The target is a superoxide dismutase copper/zinc binding domain-containing protein from Paracoccus, possibly represented here by a single domain.

Target sequence: MMTRVKTATLLAILAAGPVMAAETTSLSADLADGQDNARGTVEATETPSGMMHVKIQLMDVPQGIYGAHLHETGLCEGPDFKSAGGHLAQDGEDHGVLSENGPHIGDMPNVHVPENGAIIVEYFIPELGADLISDDDGTAFMLHAQADDLTSQPSGDAGDRMLCGVLAEAS

The binder is a 115-residue nanobody (VHH), with starting sequence: QVQLVESGGGLVQAGGSLRLSCAASGFTSSIPIMAWYRQAPGKEREWVAAIFVRVNRTKYADSVKGRFTISRDNAKNTVYLQMNSLKPEDTAVYYCYVLDNGPYWGQGTQVTVSA

Modelled complex:
């Protein structure tokens, strides 16, 4: 009485699940002055290279040179915009590209507004991600009333906060 | 070819209403900002209202808050200005404005509010 045990080879079929493409996050800010007049927009878009593409479009802004920064708190309570807090910075960063330990991750070149009051500027910011912008405290874009001197602590002696907008998910 | 075409201006009695329209064409991307400006005789052009399209927010000059409403038809790339409780001081040429990789202006439409 011979009992043959048949060895069944179990073939594991690896099912490849759907490959989910990484979403590109785009954020937008509605810029206003201290009297809530519309002054432009800022768009921040994640890129495949890992840099943040920042596009600033200004309208009806007086001719001049203005400091531009990201601020650590996503609040724009006029007229003074103190609710936005300080500059968006990582640990150990000082203000300005001319500072040995600078710049802040949120520091940007000065914006030169021409006579007609409108300009477009674009930046690429390394290491800035949507997770830093859309954290629990949020992020604001700020245009200051004076030029950033690129070195004075803590804010480049850029003067009063002139325009503010909260970066929020763009639809 | 980018174009902004305003319509809906005219003569109205004080306390009346008008609805302005602006059809935007020739834009290849989503427009970030659509707005209305106005210029009264002998005055500088002034901002009236804006819509921030990508975050769906509206803002108004203090002189028109509660009386004017800006709105948009997404399907047609058309912006509207509903003007209620019109006053003689609202008399102006009204300009459609788009900010999308630079400023674009319409030709303007006359609004006249008689006492």
């Amino acid at each position: 009485m011979m009992t043959r045990v048949k060895t069944a080879t179990l073939l594991a079929i690896l099912a490849a699940g759907p490959v989910m493409a990484a979403e590109t996050t785009s954020l937008s800010a509605d810029l206003a002055d201290g009297q809530d007049n519309a002054r432009g927009t800022v768009e921040a878009t994640e890129t495949p290279s890992g840099m943040m593409h920042v596009k600033i479009q200004l309208m009806d802004v007086p001719q001049g040179i203005y400091g531009a920064h990201l601020h650590e708190t996503g609040l724009c309570e006029g007229p003074d915009f103190k609710s936005a807090g300080g500059h968006l910075a990582q640990d150990g960063e000082d203000h300005g590209v001319l500072s040995e330990n600078g710049p802040h991750i949120g520091d940007m070149p000065n914006v030169h507004v021409p006579e007609n009051g409108a300009i477009i500027v674009e930046y690429f910011i390394p290491e800035l991600g949507a997770d830093l912008i859309s954290d629990d405290d949020g992020t604001a874009f700020m245009l200051h009333a004076q030029a950033d001197d690129l070195t004075s602590q803590p804010s480049g002696d850029a003067g009063d906060r002139m325009l503010c907008g909260v970066l929020a998910e763009a639809s | 070819q980018v174009q902004l075409v305003e319509s809906g201006g005219g003569l109205v009695q004080a306390g009346g209403s008008l609805r302005l329209s602006c059809a935007a064409s020739g834009f290849t991307s989503s427009i970030p900002i659509m707005a209305w400006y106005r210029q009264a005789p002998g005055k500088e052009r002034e901002w009236v209202a804006a819509i921030f399209v990508r975050v769906n927010r509206t803002k108004y000059a203090d002189s028109v808050k509660g009386r004017f409403t800006i709105s948009r038809d997404n399907a047609k790339n058309t912006v509207y200005l509903q003007m209620n409780s019109l006053k003689p001081e609202d008399t102006a040429v009204y300009y459609c404005y788009v900010l999308d990789n630079g400023p674009y202006w319409g030709q303007g439409t006359q609004v006249t509010v008689s006492a």

Residues are numbered sequentially along each chain, not by an antibody scheme. All structures and binding effects described here are computed predictions, and none is measured.

The site spans target strands bearing Asp30, Thr41, Glu43, Lys55, Gln57, Met59 and Ala118, along with neighbouring loops. In the starting model, the binder's CDR2 lies over the acidic part, where its Arg54 pairs with target Glu43 and its Lys59 with target Asp30 and Asp36. Binder Ile33, Tyr37, Tyr97 and Leu99 gather around target Met59, while framework Trp47 rests on target Asn37 and Ala38.

## Candidate 1: position 52

Phe52Tyr, in CDR2, is predicted to bind far worse than the starting design. The original phenylalanine lies against target Asp30 and Ala38. Tyrosine adds only a hydroxyl, yet the variant yields no reliable binding pose, so there are no new contacts to explain the loss. The starting design remains the running best.

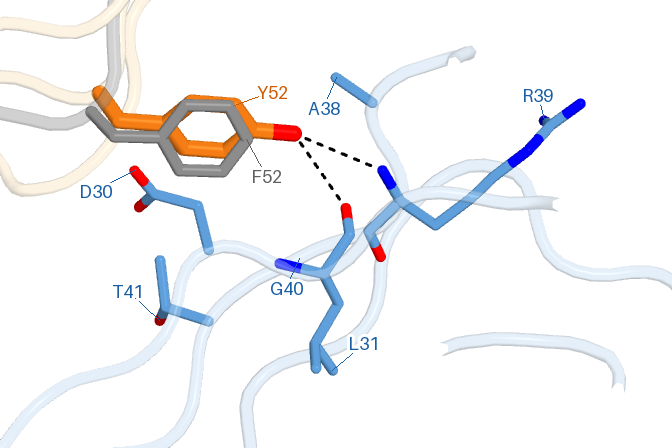
Phe52Tyr near target Asp30, Ala38 and Thr41, with the old side chain in gray, the new one in orange and target residues in blue. Throughout, dashed lines are the polar contacts of just the one model drawn; only those that persist from model to model count as bonds in the text.

## Candidate 2: position 100

Asp100Asn, in CDR3, also underperforms the starting design by a wide margin in silico. The aspartate only grazes target Gln57, and the amide removes its charge while keeping nearly the same shape. The complex can no longer be modelled with confidence, a result that so slight a contact does not explain. The mutation is dropped.

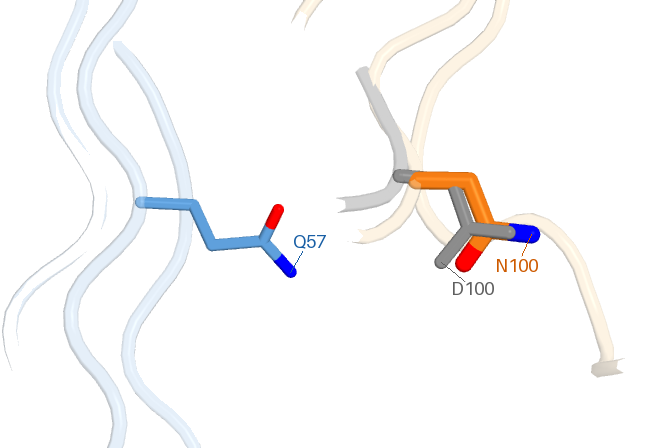
Asp100Asn beside target Gln57.

## Candidate 3: position 102

With Gly102Asp, in CDR3, predicted affinity increases. The glycine makes marginal contact with target Gln57 and Ile120, and the aspartate has no persistent partner, but the binder's pose shifts. Binder Tyr37 now meets target Asp60, binder Arg45 forms a salt bridge with the same residue, and binder Phe52 moves from target Ala38 to Thr41. Binder Ile33 loses target Gly40 and Thr41.

The benefit appears indirect, perhaps because replacing a flexible glycine changes how CDR3 sits. This candidate becomes the running best.

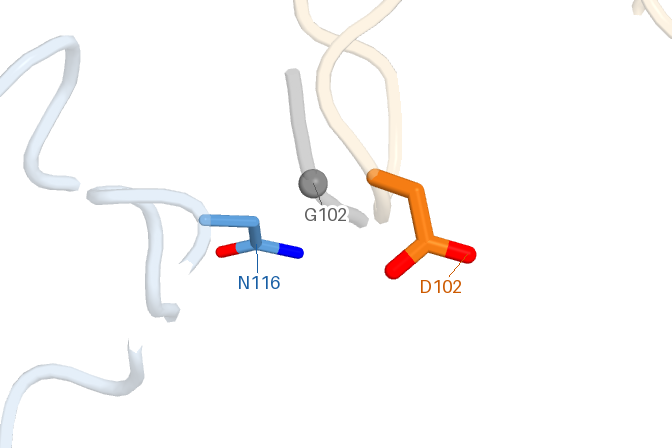
Gly102Asp near target Asn116, with the old binder laid onto the new pose.

## Candidate 4: positions 52, 55 and 100

Phe52Tyr + Val55Ser + Asp100Asn outperforms the running best in silico. Binder Tyr52 keeps the ring contacts with target Asp30 and Thr41, adds Ala38, and hydrogen-bonds to the backbone of target Leu31. Binder Val55 only brushed target Ser28, Glu43 and Ala170, whereas the serine hydrogen-bonds to target Asp30, a natural partner for a hydroxyl. Binder Asn100 gives up the backbone hydrogen bond to target Gln57 that Asp100 had made in the shifted pose.

Elsewhere, binder Leu99 gains target Leu58 and binder Asn101 bonds to target Lys55, while the binder's Arg45 salt bridge disappears. Two of these mutations were unfavorable alone in the starting design, so their effect seems to depend on Gly102Asp, Val55Ser or each other. None can be credited separately, and all three are carried forward.

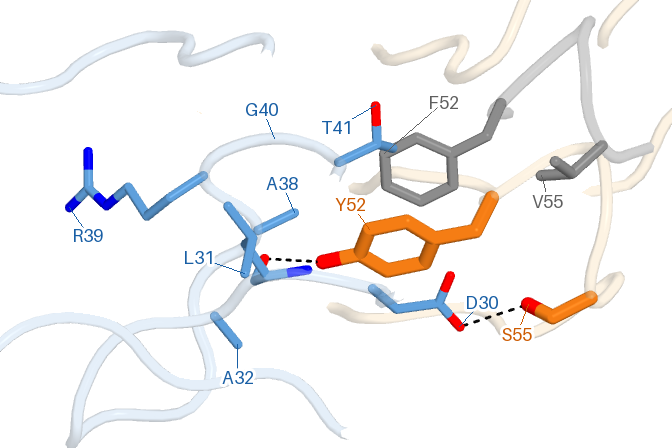
Phe52Tyr and Val55Ser, with target Asp30, Leu31, Ala38 and Thr41.

## Candidate 5: positions 55, 97 and 99

Ser55Asn + Tyr97Ser + Leu99Trp is predicted to bind worse than the running best. Binder Asn55 preserves the hydrogen bond to target Asp30. In CDR3, however, serine loses the contact that Tyr97 made with target Met59, and tryptophan trades the hold of Leu99 on target Gln57 and Leu58 for Asp60 and Ala118, keeping Met59.

Binder Asn101 also loses its bonds to target Lys55 and Gln57. Disturbed CDR3 packing is a plausible cause, though the mutations are not separated. None is retained.

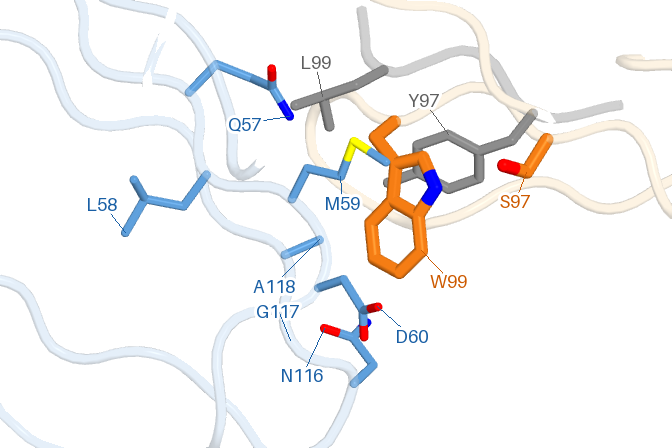
Leu99Trp and Tyr97Ser, with target Gln57, Leu58, Met59, Asp60 and Ala118.

## Candidate 6: positions 57, 97 and 99

Predicted affinity decreases sharply for Arg57Pro + Tyr97Arg + Leu99Arg, and no dependable pose emerges. Proline removes the salt bridge from binder Arg57 to target Asp30 and constrains the CDR2 backbone. The two arginines put charge where binder Tyr97 and Leu99 covered the nonpolar side chain of target Met59. Any of these changes could be responsible, and the running best stands.

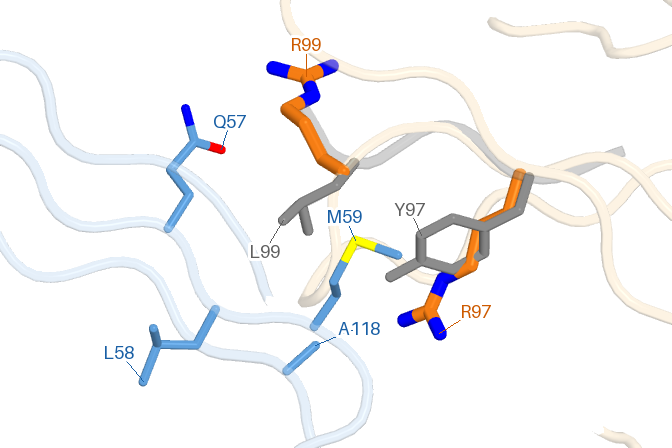
Leu99Arg and Tyr97Arg near target Gln57, Leu58 and Met59, with the variant laid onto the earlier design's pose.

## Candidate 7: position 56

Asn56Asp, in CDR2, leaves predicted affinity essentially unchanged. Neither side chain has a lasting contact with the target, which probably explains why the added charge is tolerated. Binder Arg54 picks up a contact with target Ala170, to no evident benefit. The running best keeps its asparagine.

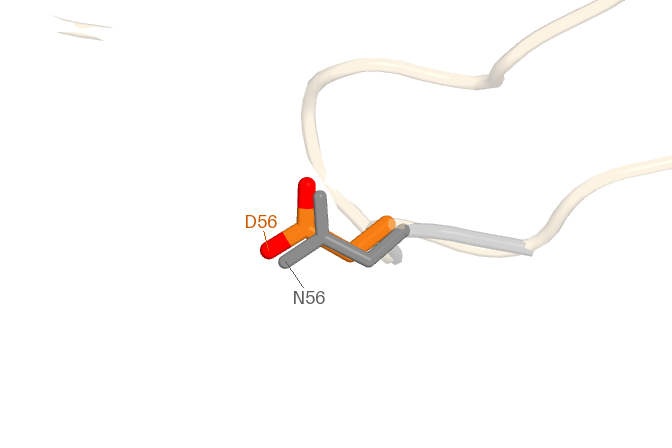
Asn56Asp, with no target residue close enough to be drawn.

## Candidate 8: positions 52, 55 and 99

Tyr52Ser + Ser55Val + Leu99Tyr underperforms heavily in silico, with no trustworthy model of the complex. Serine lacks the ring with which binder Tyr52 covered target Asp30, Ala38 and Thr41, and valine cannot make the side-chain hydrogen bond of binder Ser55 to target Asp30. Tyrosine also brings extra bulk where binder Leu99 fitted against target Gln57, Leu58 and Met59. Both CDR2 and CDR3 may be compromised, and the set is discarded.

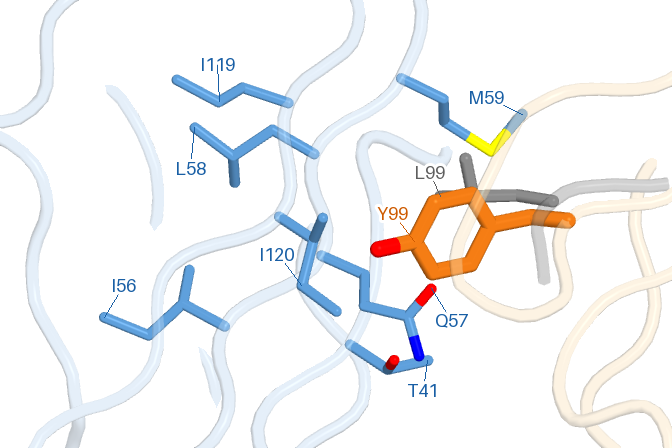
Leu99Tyr near target Gln57, Leu58 and Met59, with the variant laid onto the earlier design's pose.

## Candidate 9: position 57

For Arg57Tyr, in CDR2, predicted affinity decreases. The arginine forms a salt bridge with target Asp30, which the neutral tyrosine hardly reaches. A new contact between binder Lys59 and target Ala38 does not make up the difference. This single mutation suggests that the charge pair contributes to predicted binding, and Arg57 stays.

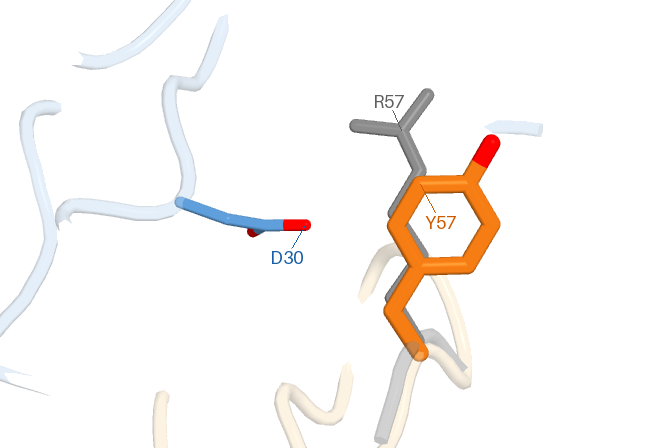
Arg57Tyr beside target Asp30.

## Candidate 10: position 103

Pro103Glu, in CDR3, is predicted to bind better than the running best. Both side chains rest against target Ala118, the glutamate forms no salt bridge, and binder Asn101 loses a contact with target Ile120. The contacts therefore do not explain the gain, although freeing the backbone from the proline ring might help. The mutation joins the running best.

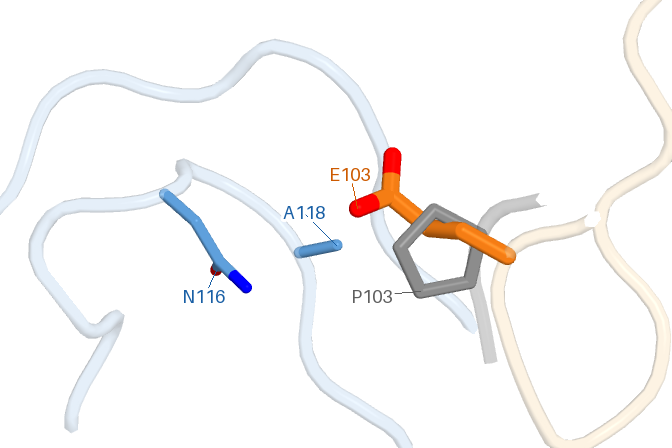
Pro103Glu, with target Asn116 and Ala118.

## Candidate 11: positions 32, 52 and 57

Pro32Leu + Tyr52Lys + Arg57Asn causes a large decrease in predicted affinity and leaves the pose unresolved. In the running best, CDR1 Pro32 touches target Thr41, binder Tyr52 lies across target Asp30, Ala38 and Thr41, and binder Arg57 pairs with target Asp30. Lysine could in principle replace that charge pair, but it offers no flat ring for packing. The individual costs are unknown, and all three mutations are dropped.

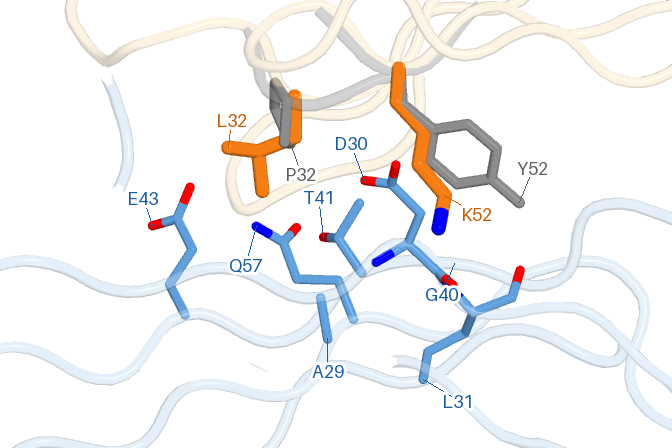
Tyr52Lys and Pro32Leu near target Asp30, Leu31 and Thr41, with the variant laid onto the earlier design's pose.

## Candidate 12: positions 33, 97 and 103

Ile33Lys + Tyr97Trp + Glu103Lys is predicted to bind much worse, again without a credible pose. CDR1 Ile33 had contacted target Thr41 and Met59, so lysine introduces charge into a largely nonpolar contact. Tryptophan enlarges binder residue 97 beside the same methionine, and the charge of binder residue 103 is reversed next to target Ala118. Disruption around target Met59 is one possible explanation. The running best is unchanged.

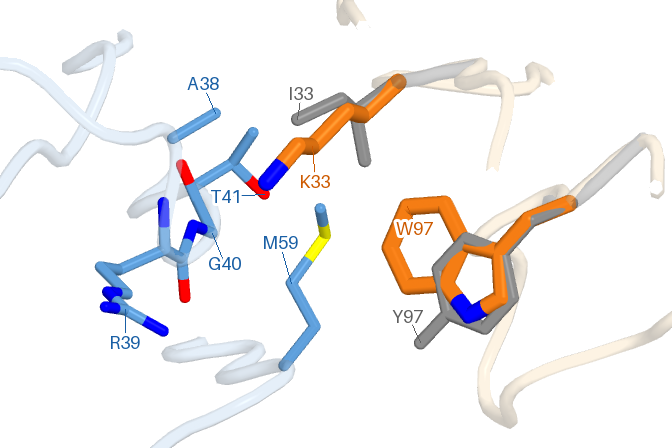
Ile33Lys and Tyr97Trp near target Thr41 and Met59, with the variant laid onto the earlier design's pose.

## Candidate 13: position 52

Tyr52Gln greatly underperforms the running best in silico. Glutamine still touches target Asp30, but it loses Ala38 and Thr41, and its hydrogen bond goes to the backbone of target Gly40 instead of Leu31. Farther away, binder Tyr37 loses its bond to target Asp60, and binder Leu99 loses target Leu58.

A hydrogen bond alone thus seems insufficient here. The broad ring probably helps seat the binder in this pose, a reading consistent with the serine and lysine candidates. Tyr52 is kept.

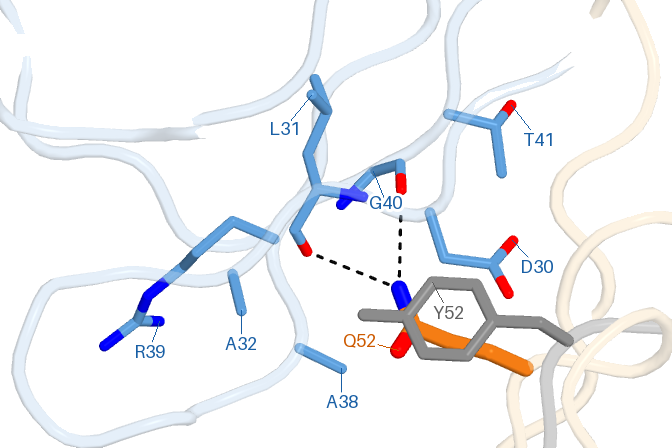
Tyr52Gln, with target Asp30, Leu31, Ala38, Gly40 and Thr41.

## Candidate 14: positions 54, 55 and 101

With Arg54Phe + Ser55Gly + Asn101Asp, predicted affinity decreases steeply. Binder Phe54 lies against target Ser28, Glu43 and Ala170, but lacks the arginine's salt bridge to Glu43 and hydrogen bond to target Ser26. Glycine removes the bond from binder Ser55 to target Asp30.

Binder Asp101 turns the hydrogen bond with target Lys55 into a salt bridge and keeps the backbone bond to target Gln57. The polar losses in CDR2 may outweigh this pairing, whose own value is untested. None of the three is adopted.

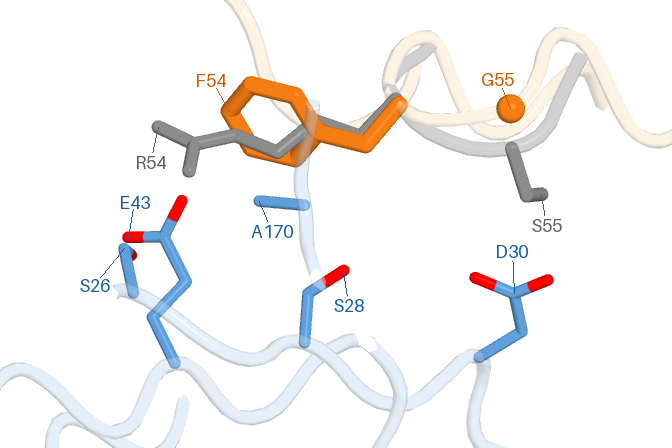
Arg54Phe and Ser55Gly, with target Ser26, Ser28, Asp30, Glu43 and Ala170.

## Candidate 15: position 101

Asn101Arg, in CDR3, is predicted to bind worse than the running best. The backbone bond to target Gln57 survives and the arginine reaches target Ile120, but the hydrogen bond to target Lys55 gives way to two positive charges close together. Binder Ile33 also loses target Thr41, and binder Tyr37 its bond to target Asp60. Repulsion is a likely contributor, and Asn101 stays.

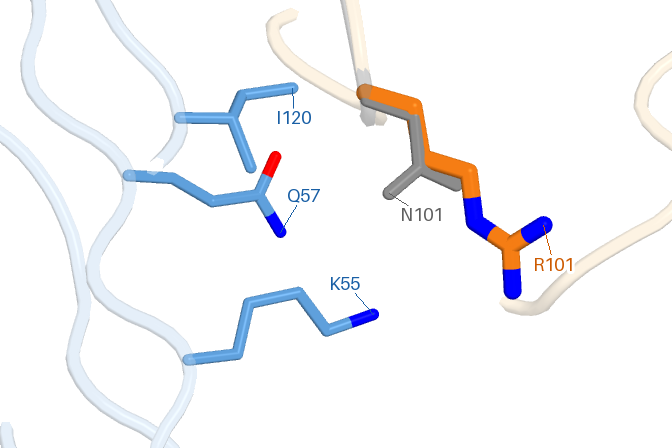
Asn101Arg, with target Lys55, Gln57 and Ile120.

## The resulting design

The best design overall is candidate 10, which carries Phe52Tyr + Val55Ser + Asp100Asn + Gly102Asp + Pro103Glu. It is predicted to bind far better than the starting design, and its interface is modelled with confidence.

Final sequence: QVQLVESGGGLVQAGGSLRLSCAASGFTSSIPIMAWYRQAPGKEREWVAAIYVRSNRTKYADSVKGRFTISRDNAKNTVYLQMNSLKPEDTAVYYCYVLNNDEYWGQGTQVTVSA

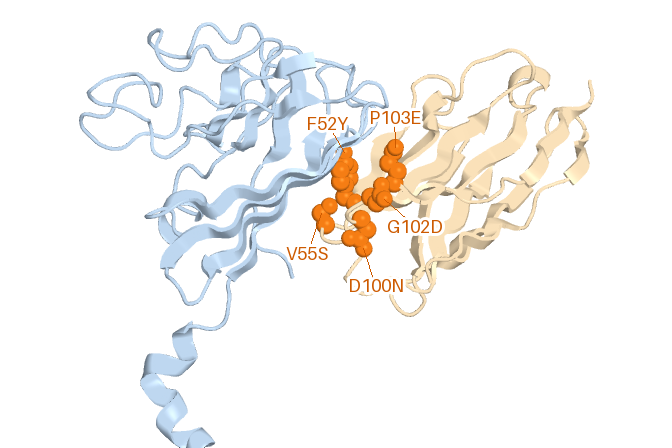
The whole final complex, with the target in pale blue, the binder in pale orange and the side chains that differ from the start as orange spheres.

## What the predictions favor

On the acidic part of the target, the predictions favor cations and hydrogen-bond donors from CDR2. Binder Arg57 and Ser55 engage target Asp30, binder Arg54 meets target Glu43 and Ser26, and binder Lys59 pairs with target Asp36. Between these contacts, binder Tyr52 covers target Ala38 and Thr41 and bonds to the Leu31 backbone, although tyrosine is favored only alongside the accompanying mutations. Single substitutions support Tyr52 and Arg57 most directly.

Around target Met59, the favored side chains are the uncharged Ile33, Tyr97 and Leu99 of the binder, flanked by framework Tyr37 on target Asp60. The neutral, polar binder Asn101 suits target Lys55 and Gln57. Binder Asp102 and Glu103 each improve predicted affinity without forming a salt bridge, while position 56 accepts either asparagine or aspartate.

The predictions argue against removing the ring at binder position 52, replacing the arginine at 57, or placing a positive charge opposite target Lys55. Adding charge or bulk around target Met59 and stripping the polar groups from binder positions 54 and 55 also look unfavorable, though that evidence comes only from combined mutations.